Shaping an antibody Fv against PilY

A glutamate on one strand of the pilus assembly protein PilY, from Pseudomonadaceae, offers an antibody three things at once: a charge to pair with, a side chain to lean against and a backbone open to hydrogen bonds. The starting Fv uses all three.

The target sequence, possibly a single domain, is: MRIRLHLSLTALSLIFLSGLTHAATFEAVGTIDDVRLGQNLVVVEATTYALPNKTVINGTPAILQLKPGYLIGFSGAEASPHPIIESVYLYPDSVRRVEEGEQP

The starting Fv is: VH: QVQLQQSGPRLVRPSQTLSLTCAISGDSDSLRRFSWSWIRQSPSRGLEWLGRTSVGSSQRNDYAVSVKSRITVNPDTSRNQFTLQLNSVTPEDTALYYCARVGGFEEPFSAAFAYWGQGTLVTVSS VL: QSALTQPASVSGSPGQSITISCTGTSSDVGGYELLSWYQQHPDKAPKVLLYEASKRPSGVSSRFSGSKSGNTASLTISGLQAEDQADYHCSSYLIKGQWVFGGGTKLTVL

Backbone model:
């Protein structure tokens, strides 16, 4: 029976495959040059990336937790005008280095 | 499983251009996902990173200061390969040349050279 | 100019532990978060042993371990075996898309 359940599962599978085969992905590491909160942009080693609020670290938008000088590992999808960061890891030793350099 | 296969001439005359190719197999879209480097090794300098290329809308090339005036690394997505061109070679450029992939090991953010080509010994002499 | 300094050679006997150092500056080495170690046997390409200073890929023996303190990263090989005789290289990502290698260390197993 080609019934509602089979069609639903088949359609979902085709949609996922179609989406995966058309999206180019990237991964990178780098030091943050600038964070542009109002534009949802981050500059990492001279390249501008979109960092949408849905991309989180521990449930909080990553862009709220990043500062110039932090080292991040990140991945995402190619897009115009900027590649979009979908996953980010903040290296803890880079936070400590920046905080020690910012002593009052 | 990704494999890196190198090709190119093994003897180059001084003042000419050294050209090497690294072909990638095992994952047809791998060139766009990662960055890719050339590294050389000689008895006098050991391992020396030369340059890298990244492909896509964040496209960038970065070169070691020691060679940046003479080096070009070009990706070729249609053939799933990338090339090294080193201009105006001298005998000091005699070395074992490797291509390598950056990252994509078990964790996506390693910045390590996870996969290496087999190496190509290039001799620069008259 | 290499930003990473390694001893030119080290030696040990089977069953011993040895340590190979890799020393740089914090500004050049990025705090060592992205430091890696490679083993190279004669006539072979280097093979990654450790990444991010201390993480071990699948298939690499737990006899290889890494640590960092200050400006120095260390590779420790415990239970030394004859097949460990090789060259060992450290490498780190710097900023602005640059990598640097240490000068390499030749390990001799006596």
């Amino acid at each position: 029976m080609r019934i509602r359940l089979h069609l639903s599962l088949t359609a979902l599978s085709l949609i996922f495959l179609s989406g995966l085969t058309h999206a180019a992905t990237f991964e990178a590491v780098g030091t943050i040059d600038d964070v542009r909160l109002g534009q949802n942009l981050v500059v990492v080693e001279a390249t501008t990336y979109a960092l949408p609020n849905k991309t989180v670290i521990n449930g909080t938008p990553a862009i709220l937790q990043l500062k110039p000088g932090y080292l991040i590992g990140f991945s995402g999808a190619e897009a115009s005008p900027h590649p979009i960061i979908e996953s980010v890891y903040l290296y803890p030793d880079s936070v400590r280095r920046v905080e020690e350099g910012e002593q009052p | 499983q990704v494999q890196l296969q190198q090709s190119g001439p093994r003897l180059v005359r001084p003042s000419q251009t050294l050209s090497l190719t690294c072909a990638i197999s095992g994952d047809s879209d791998s060139l766009r996902r990662f960055s890719w480097s050339w590294i050389r090794q000689s008895p006098s300098r050991g391992l020396e990173w030369l340059g890298r290329t990244s492909v896509g809308s964040s496209q960038r090339n970065d070169y070691a200061v020691s060679v940046k005036s003479r080096i070009t690394v070009n990706p070729d997505t249609s053939r799933n390969q990338f090339t090294l061109q080193l201009n105006s070679v001298t005998p000091e450029d005699t070395a074992l040349y490797y291509c390598a992939r950056v990252g994509g090991f078990e964790e996506p953010f390693s910045a390590a050279f996870a996969y290496w080509g087999q190496g190509t010994l290039v001799t620069v002499s008259s | 100019q290499s930003a990473l300094t390694q001893p030119a050679s080290v030696s040990g006997s089977p069953g011993q532990s040895i340590t190979i150092s890799c020393t740089g500056t914090s500004s050049d080495v990025g705090g060592y978060e992205l430091l890696s170690w490679y083993q190279q046997h004669p006539d072979k390409a280097p093979k990654v042993l450790l990444y991010e200073a201390s993480k071990r890929p699948s298939g690499v023996s737990s006899r290889f371990s890494g640590s960092k303190s200050g400006n120095t990263a260390s590779l420790t090989i415990s239970g030394l075996q004859a097949e460990d005789q090789a060259d060992y290289h450290c490498s780190s990502y710097l900023i602005k898309g640059q990598w640097v290698f240490g000068g390499g260390t030749k390990l001799t197993v006596l």

That glutamate is Glu27. Antibody residues are marked heavy or light, all others belong to the target, and numbering is sequential along each chain. Every structure and outcome here comes from computation, with nothing measured by experiment. Each step mutates the current lead, initially the starting Fv.

Does combining heavy S58R, heavy F109Y and light Y93W strengthen binding? No, predicted binding gets far weaker. In the current lead, heavy Phe109 lies against Gly73, Phe74, Ser75 and Tyr89, light Tyr93 hydrogen-bonds to Glu45, and heavy Ser58 grazes Thr47 and Glu78. The variant cannot be placed reliably, so no single mutation can be blamed.

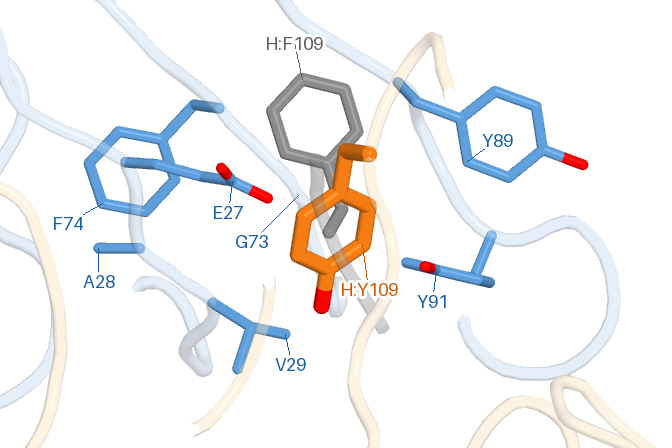
Heavy F109Y is shown near Gly73, Phe74, Tyr89 and Tyr91, with the old side chain gray, the new one orange and target residues blue. Throughout, dashed lines are the polar contacts of just the one model drawn; the text counts only contacts that most of the models share.

What happens to affinity with light G30V? Predicted affinity holds steady, and the lead is unchanged. This CDR-L1 position bonds to Arg97 through its backbone, which valine does too. Heavy Arg33 loses its hydrogen bond to Thr25 and light Glu52 leaves Tyr91, at no evident cost.

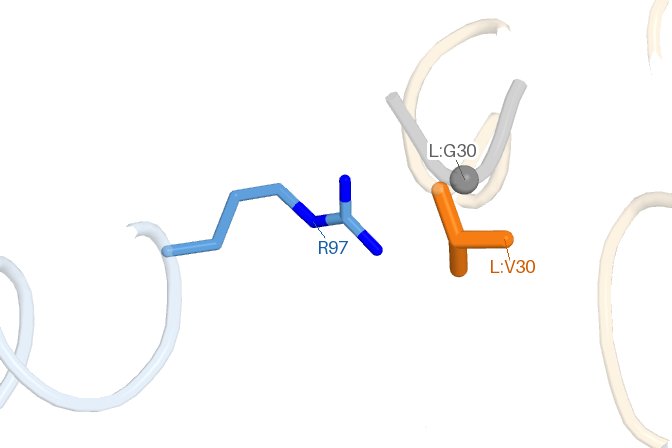
Light G30V is shown beside Arg97.

Could you say whether the Fv attaches better after heavy G104H? No, it is expected to attach less well. Heavy Gly104 in CDR-H3 makes a backbone hydrogen bond to Glu27. A histidine ring may fit poorly here, though the variant gives no dependable structure to check.

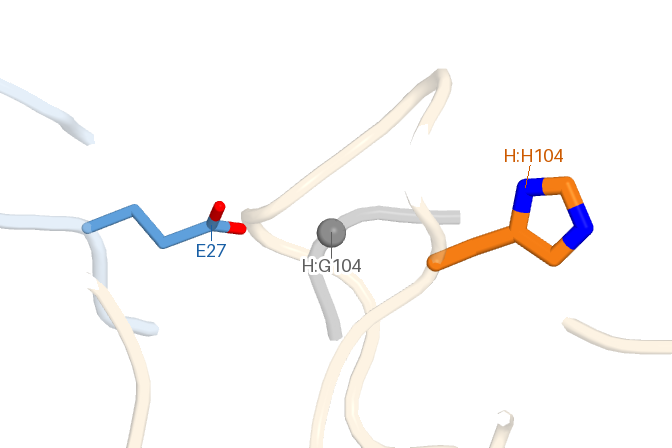
Heavy G104H is overlaid on the earlier pose beside Glu27.

Is the heavy S57R variant an improvement? No, modelled binding is neither better nor worse, so it is set aside. Arginine in this CDR-H2 position keeps the backbone bond to Glu78 but trades serine's other hydrogen bond to it for contact with Ser80. Elsewhere, heavy Arg52 gains a salt bridge to Glu45 and light Ile95 meets Thr31, without net benefit.

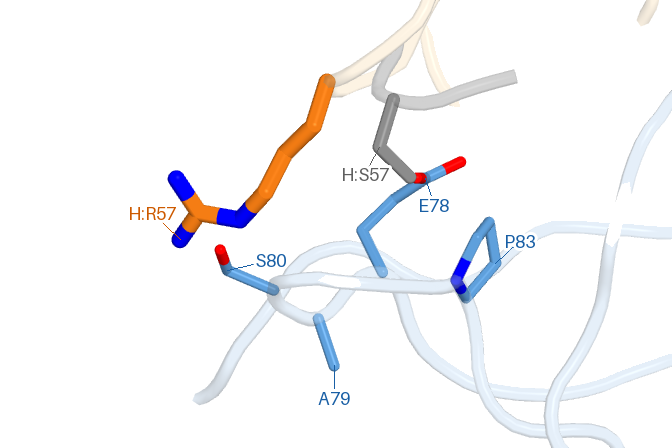
Heavy S57R is shown with Glu78, Ala79, Ser80 and Pro83.

How, does heavy S57G change binding? It boosts predicted binding and becomes the current lead. Glycine keeps only the backbone bond to Glu78, while heavy Ser58 settles against Thr47 and heavy Arg33 loses its bond to Thr25. Glycine's flexibility may let the loop sit more comfortably, outweighing the lost hydrogen bonds.

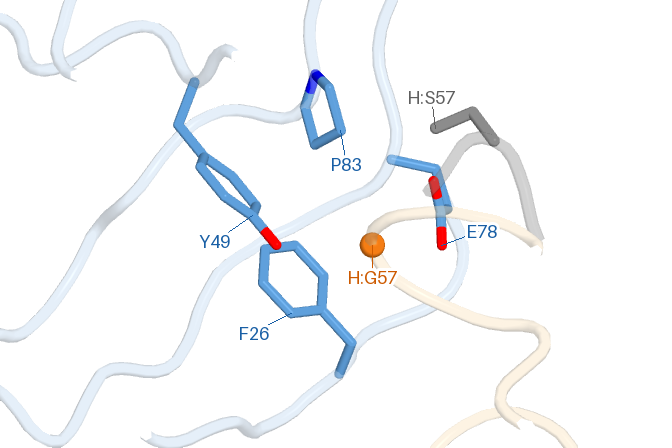
Heavy S57G is shown near Phe26, Tyr49, Glu78 and Pro83, with the old binder overlaid on the new pose.

Is light I95K something I'd regret ordering? No, it improves predicted binding and is carried forward. Isoleucine in this CDR-L3 position rests on Thr31, whereas lysine only brushes Thr31 and Glu45, and heavy Arg60 loses a salt bridge to Glu45. A positive charge near that glutamate might help, but the contacts do not explain the gain.

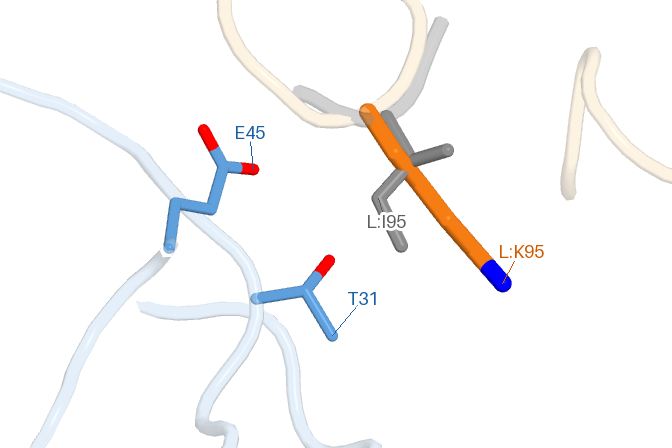
Light I95K is shown with Thr31 and Glu45.

Does light G97L strengthen binding? No, computed binding gets weaker. Glycine here in CDR-L3 hardly reaches Glu45, while leucine presses against it. A greasy side chain probably makes a poor neighbour for a carboxylate, which prefers water or polar partners.

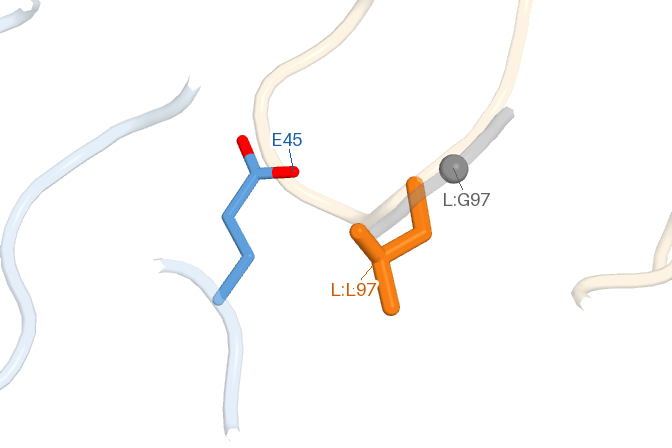
Light G97L is shown beside Glu45.

What happens to affinity when heavy G56L is introduced? Predicted affinity falls. Glycine merely skims Phe26 and Glu78, while leucine nestles against Phe26, Tyr49 and Pro83, and heavy Arg60 and light Gly97 gain contacts with Glu45. However, heavy Ser58 leaves Thr47, suggesting that the added bulk disturbs how CDR-H2 sits.

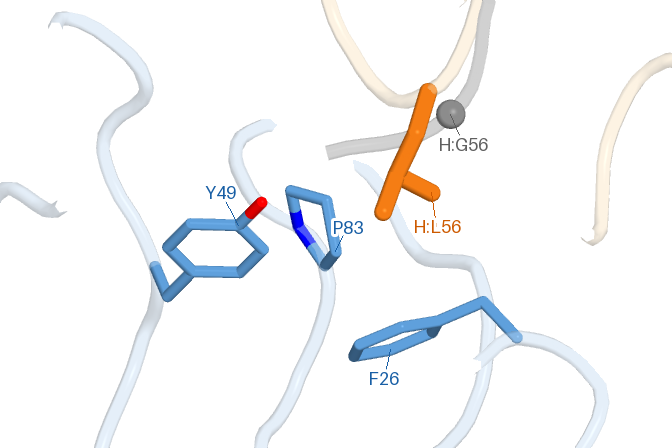
Heavy G56L is shown with Phe26, Tyr49 and Pro83, with the old binder overlaid on the new pose.

Does the Fv attach better after heavy G103N, heavy G104I and light L34I? Yes, it is predicted to attach better, and all three join the current lead. Heavy Ile104 keeps the backbone bond to Glu27 and adds packing against Glu27, Ala28, Val29 and Gly73. Heavy Asn103, like the glycine before it, scarcely meets Glu27, and light Ile34 keeps Leu71 and Tyr91 but gives up Val29.

The pose also shifts, bringing heavy Phe105 onto Gly73 and Phe74 with its own backbone bond to Glu27, while light Glu52 loses its bond to Tyr91. A closer fit of CDR-H3 along the strands plausibly helps, but no one mutation can take the credit.

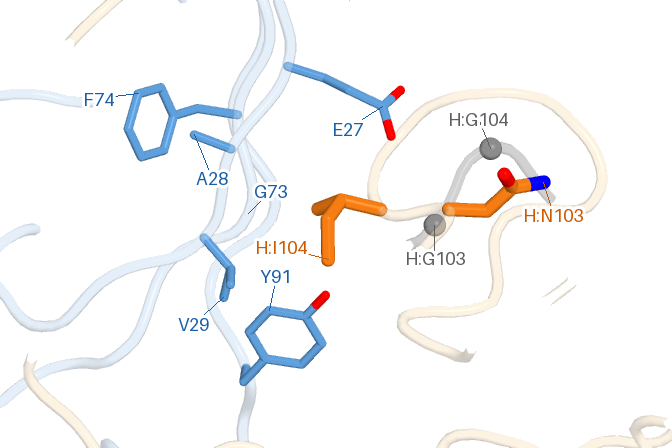
Heavy G104I and G103N are shown near Glu27, Ala28, Val29 and Gly73, with the old binder overlaid on the new pose.

Does heavy F34Y represent an improvement? No, predicted binding is about the same, and phenylalanine stays. Either ring in this CDR-H1 position leans on Glu27, and the added hydroxyl finds no bonding partner on the target. Heavy Arg33 gains contact with Phe26 to little effect.

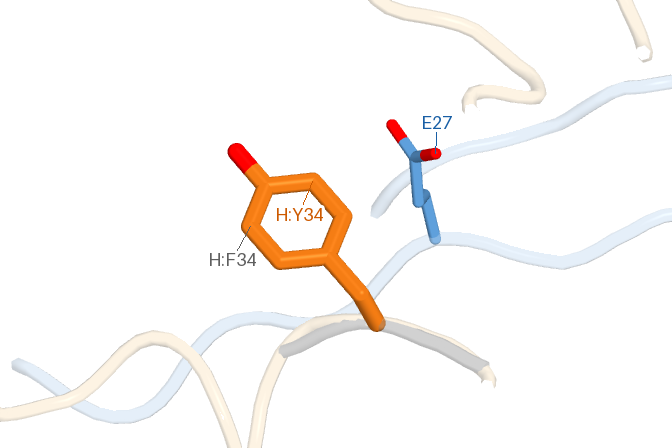
Heavy F34Y is shown beside Glu27.

How does heavy G57S change binding? It sharply erodes predicted binding. The restored serine keeps the backbone bond to Glu78 and presses on Glu78 and Pro83, but heavy Ser58 loses Thr47 and heavy Arg60 loses its bond to the Glu45 backbone. Since arginine does no better than serine in the earlier step, the advantage seems to lie in having no side chain.

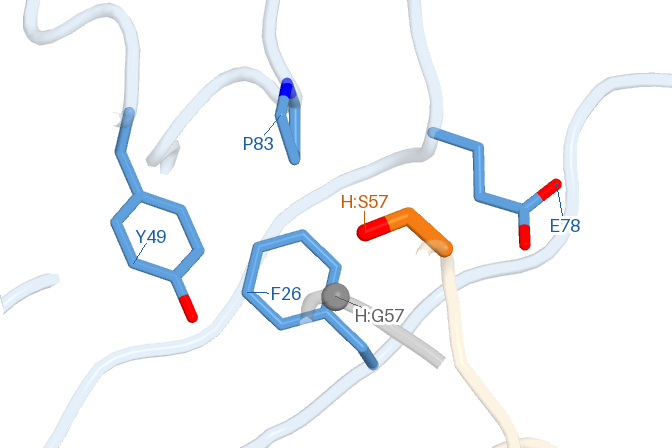
Heavy G57S is shown with Phe26, Tyr49, Glu78 and Pro83.

Would I regret ordering heavy G57Y with light Y93I and light K96R? Probably, as predicted binding gets far worse. In the current lead, heavy Gly57 bonds to Glu78, light Tyr93 and light Lys96 bond to Glu45, and the tyrosine also covers Val29 and Leu71. No trustworthy pose emerges for the variant, so losing the glycine or the tyrosine is only a suspected cause.

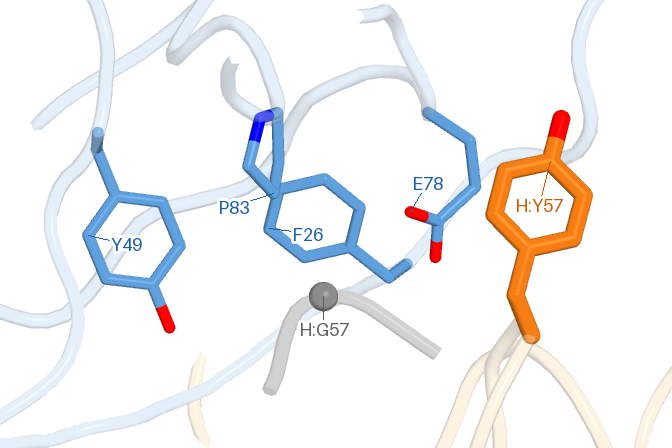
Heavy G57Y is overlaid on the earlier pose near Phe26, Tyr49, Glu78 and Pro83.

Do heavy F34N, light G30W and light Y93W together strengthen binding? No, computed binding gets much weaker. They remove the ring resting on Glu27, add bulk near Arg97 and replace the tyrosine that bonds to Glu45. Two tryptophans may be hard to accommodate, but the variant's placement is too uncertain to tell.

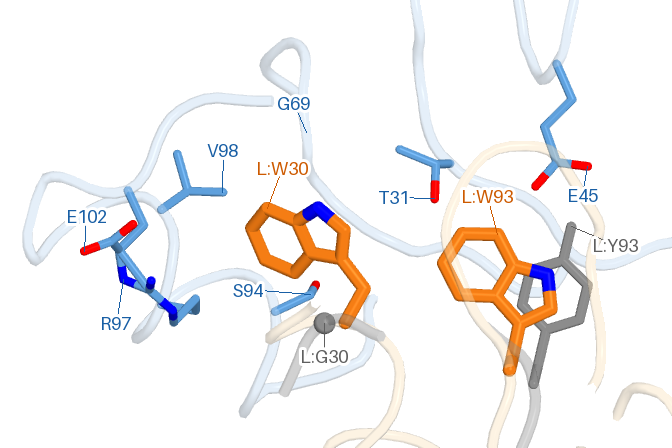
Light Y93W and G30W are shown with Thr31, Glu45, Ser94 and Arg97.

What happens to affinity with light E33R? Predicted affinity falls steeply. Light Glu33 in CDR-L1 lies against Asp93 and Ser94 and forms a salt bridge with Arg97. The variant has no reliable pose, but reversing the charge would likely turn that attraction into repulsion.

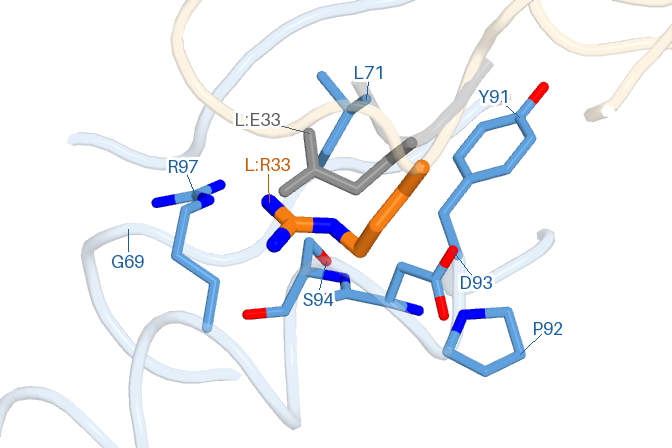
Light E33R is overlaid on the earlier pose near Tyr91, Asp93, Ser94 and Arg97.

Could you say whether the Fv attaches better after light Y93K, K95Y and W99L? No, it is expected to attach far less well. Light Lys93 forms a salt bridge with Glu45 but lacks tyrosine's packing on Val29 and Leu71. Light Tyr95 bonds to Asp33 and rests on Glu45, while light Leu99 loses tryptophan's faint touch on Val29. The pose shifts, and CDR-H2 loses contacts with Glu78, Thr47 and Glu45, which the new polar bonds apparently cannot make up for.

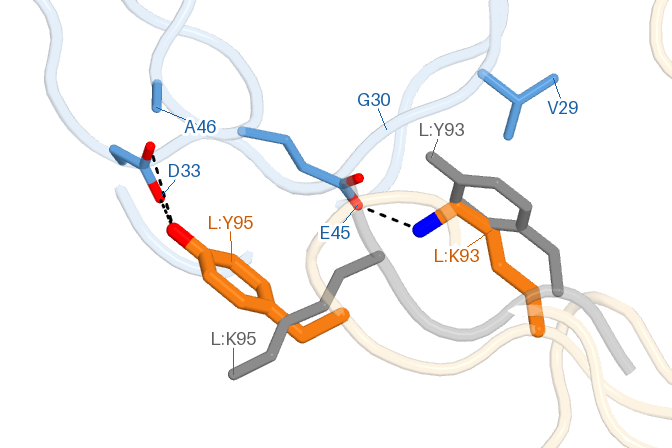
Light Y93K and K95Y are shown near Val29, Asp33 and Glu45, with the old binder overlaid on the new pose.

Is the heavy I104N variant an improvement? No, modelled binding is neither better nor worse, and isoleucine stays. Asparagine makes no lasting contact, giving up the bond to Glu27 and all of isoleucine's packing. The contacts do not explain this tolerance, which cautions against crediting isoleucine alone for the earlier gain.

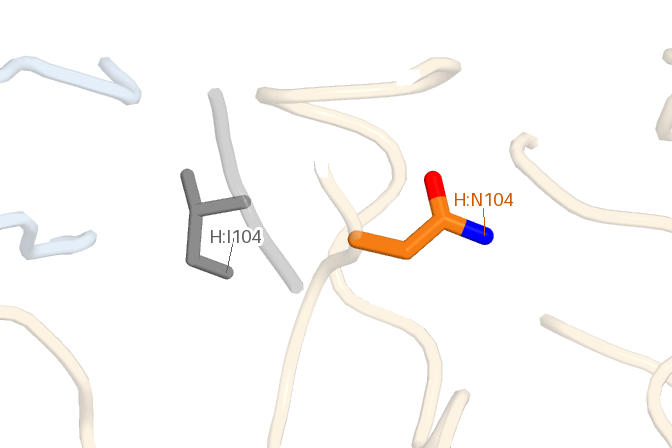
Heavy I104N is shown with the old binder overlaid on the new pose and no target residue near enough to draw.

How do heavy R33K, F105L and F109P change binding? They erode predicted binding. Heavy Lys33 only grazes Glu27, where arginine pairs with its backbone and rests on Thr25. Heavy Leu105 keeps most of phenylalanine's contacts but misses Val88 and Tyr89, and heavy Pro109 also lets go of Tyr89. Thinner packing probably contributes, though the three effects cannot be separated.

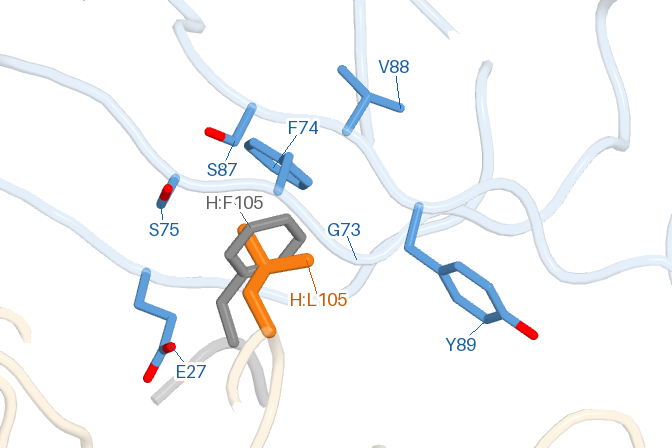
Heavy F105L is shown with Glu27, Gly73, Phe74, Ser75, Ser87, Val88 and Tyr89.

The best design overall carries heavy S57G, G103N and G104I with light L34I and I95K, and is predicted to bind far better than the start, with a confidently modelled interface. Its sequence is: VH: QVQLQQSGPRLVRPSQTLSLTCAISGDSDSLRRFSWSWIRQSPSRGLEWLGRTSVGGSQRNDYAVSVKSRITVNPDTSRNQFTLQLNSVTPEDTALYYCARVNIFEEPFSAAFAYWGQGTLVTVSS VL: QSALTQPASVSGSPGQSITISCTGTSSDVGGYEILSWYQQHPDKAPKVLLYEASKRPSGVSSRFSGSKSGNTASLTISGLQAEDQADYHCSSYLKKGQWVFGGGTKLTVL

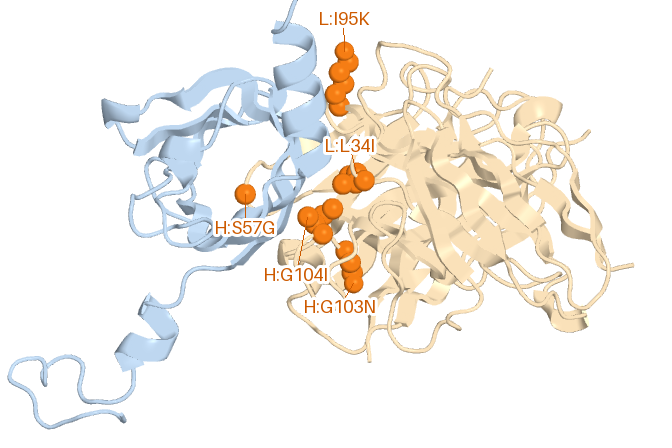
The whole final complex is shown with the target pale blue, the binder pale orange and side chains that differ from the start as orange spheres.

So what does this target want from a binder? The predictions favor backbone hydrogen bonds to Glu27, here from heavy Arg33 and CDR-H3, and aromatic cover for the strands. Heavy Phe105 spans Gly73 to Ser75 and Ser87 to Tyr89, heavy Phe109 adds to Tyr89, and light Tyr93 covers Val29 and Leu71 while bonding to Glu45. At the helix they favor matched charges, with light Glu33 facing Arg97 and light Lys68 facing Asp93.

They also favor glycine at heavy 56, heavy 57 and light 97, and lysine over isoleucine at light 95. Heavy 34 accepts phenylalanine or tyrosine, and heavy 104 accepts isoleucine or asparagine, though histidine fares poorly in the starting loop. The changes to avoid are filling those three glycine positions, putting a positive charge at light 33 and, more tentatively because it is only tested in combinations, replacing light Tyr93.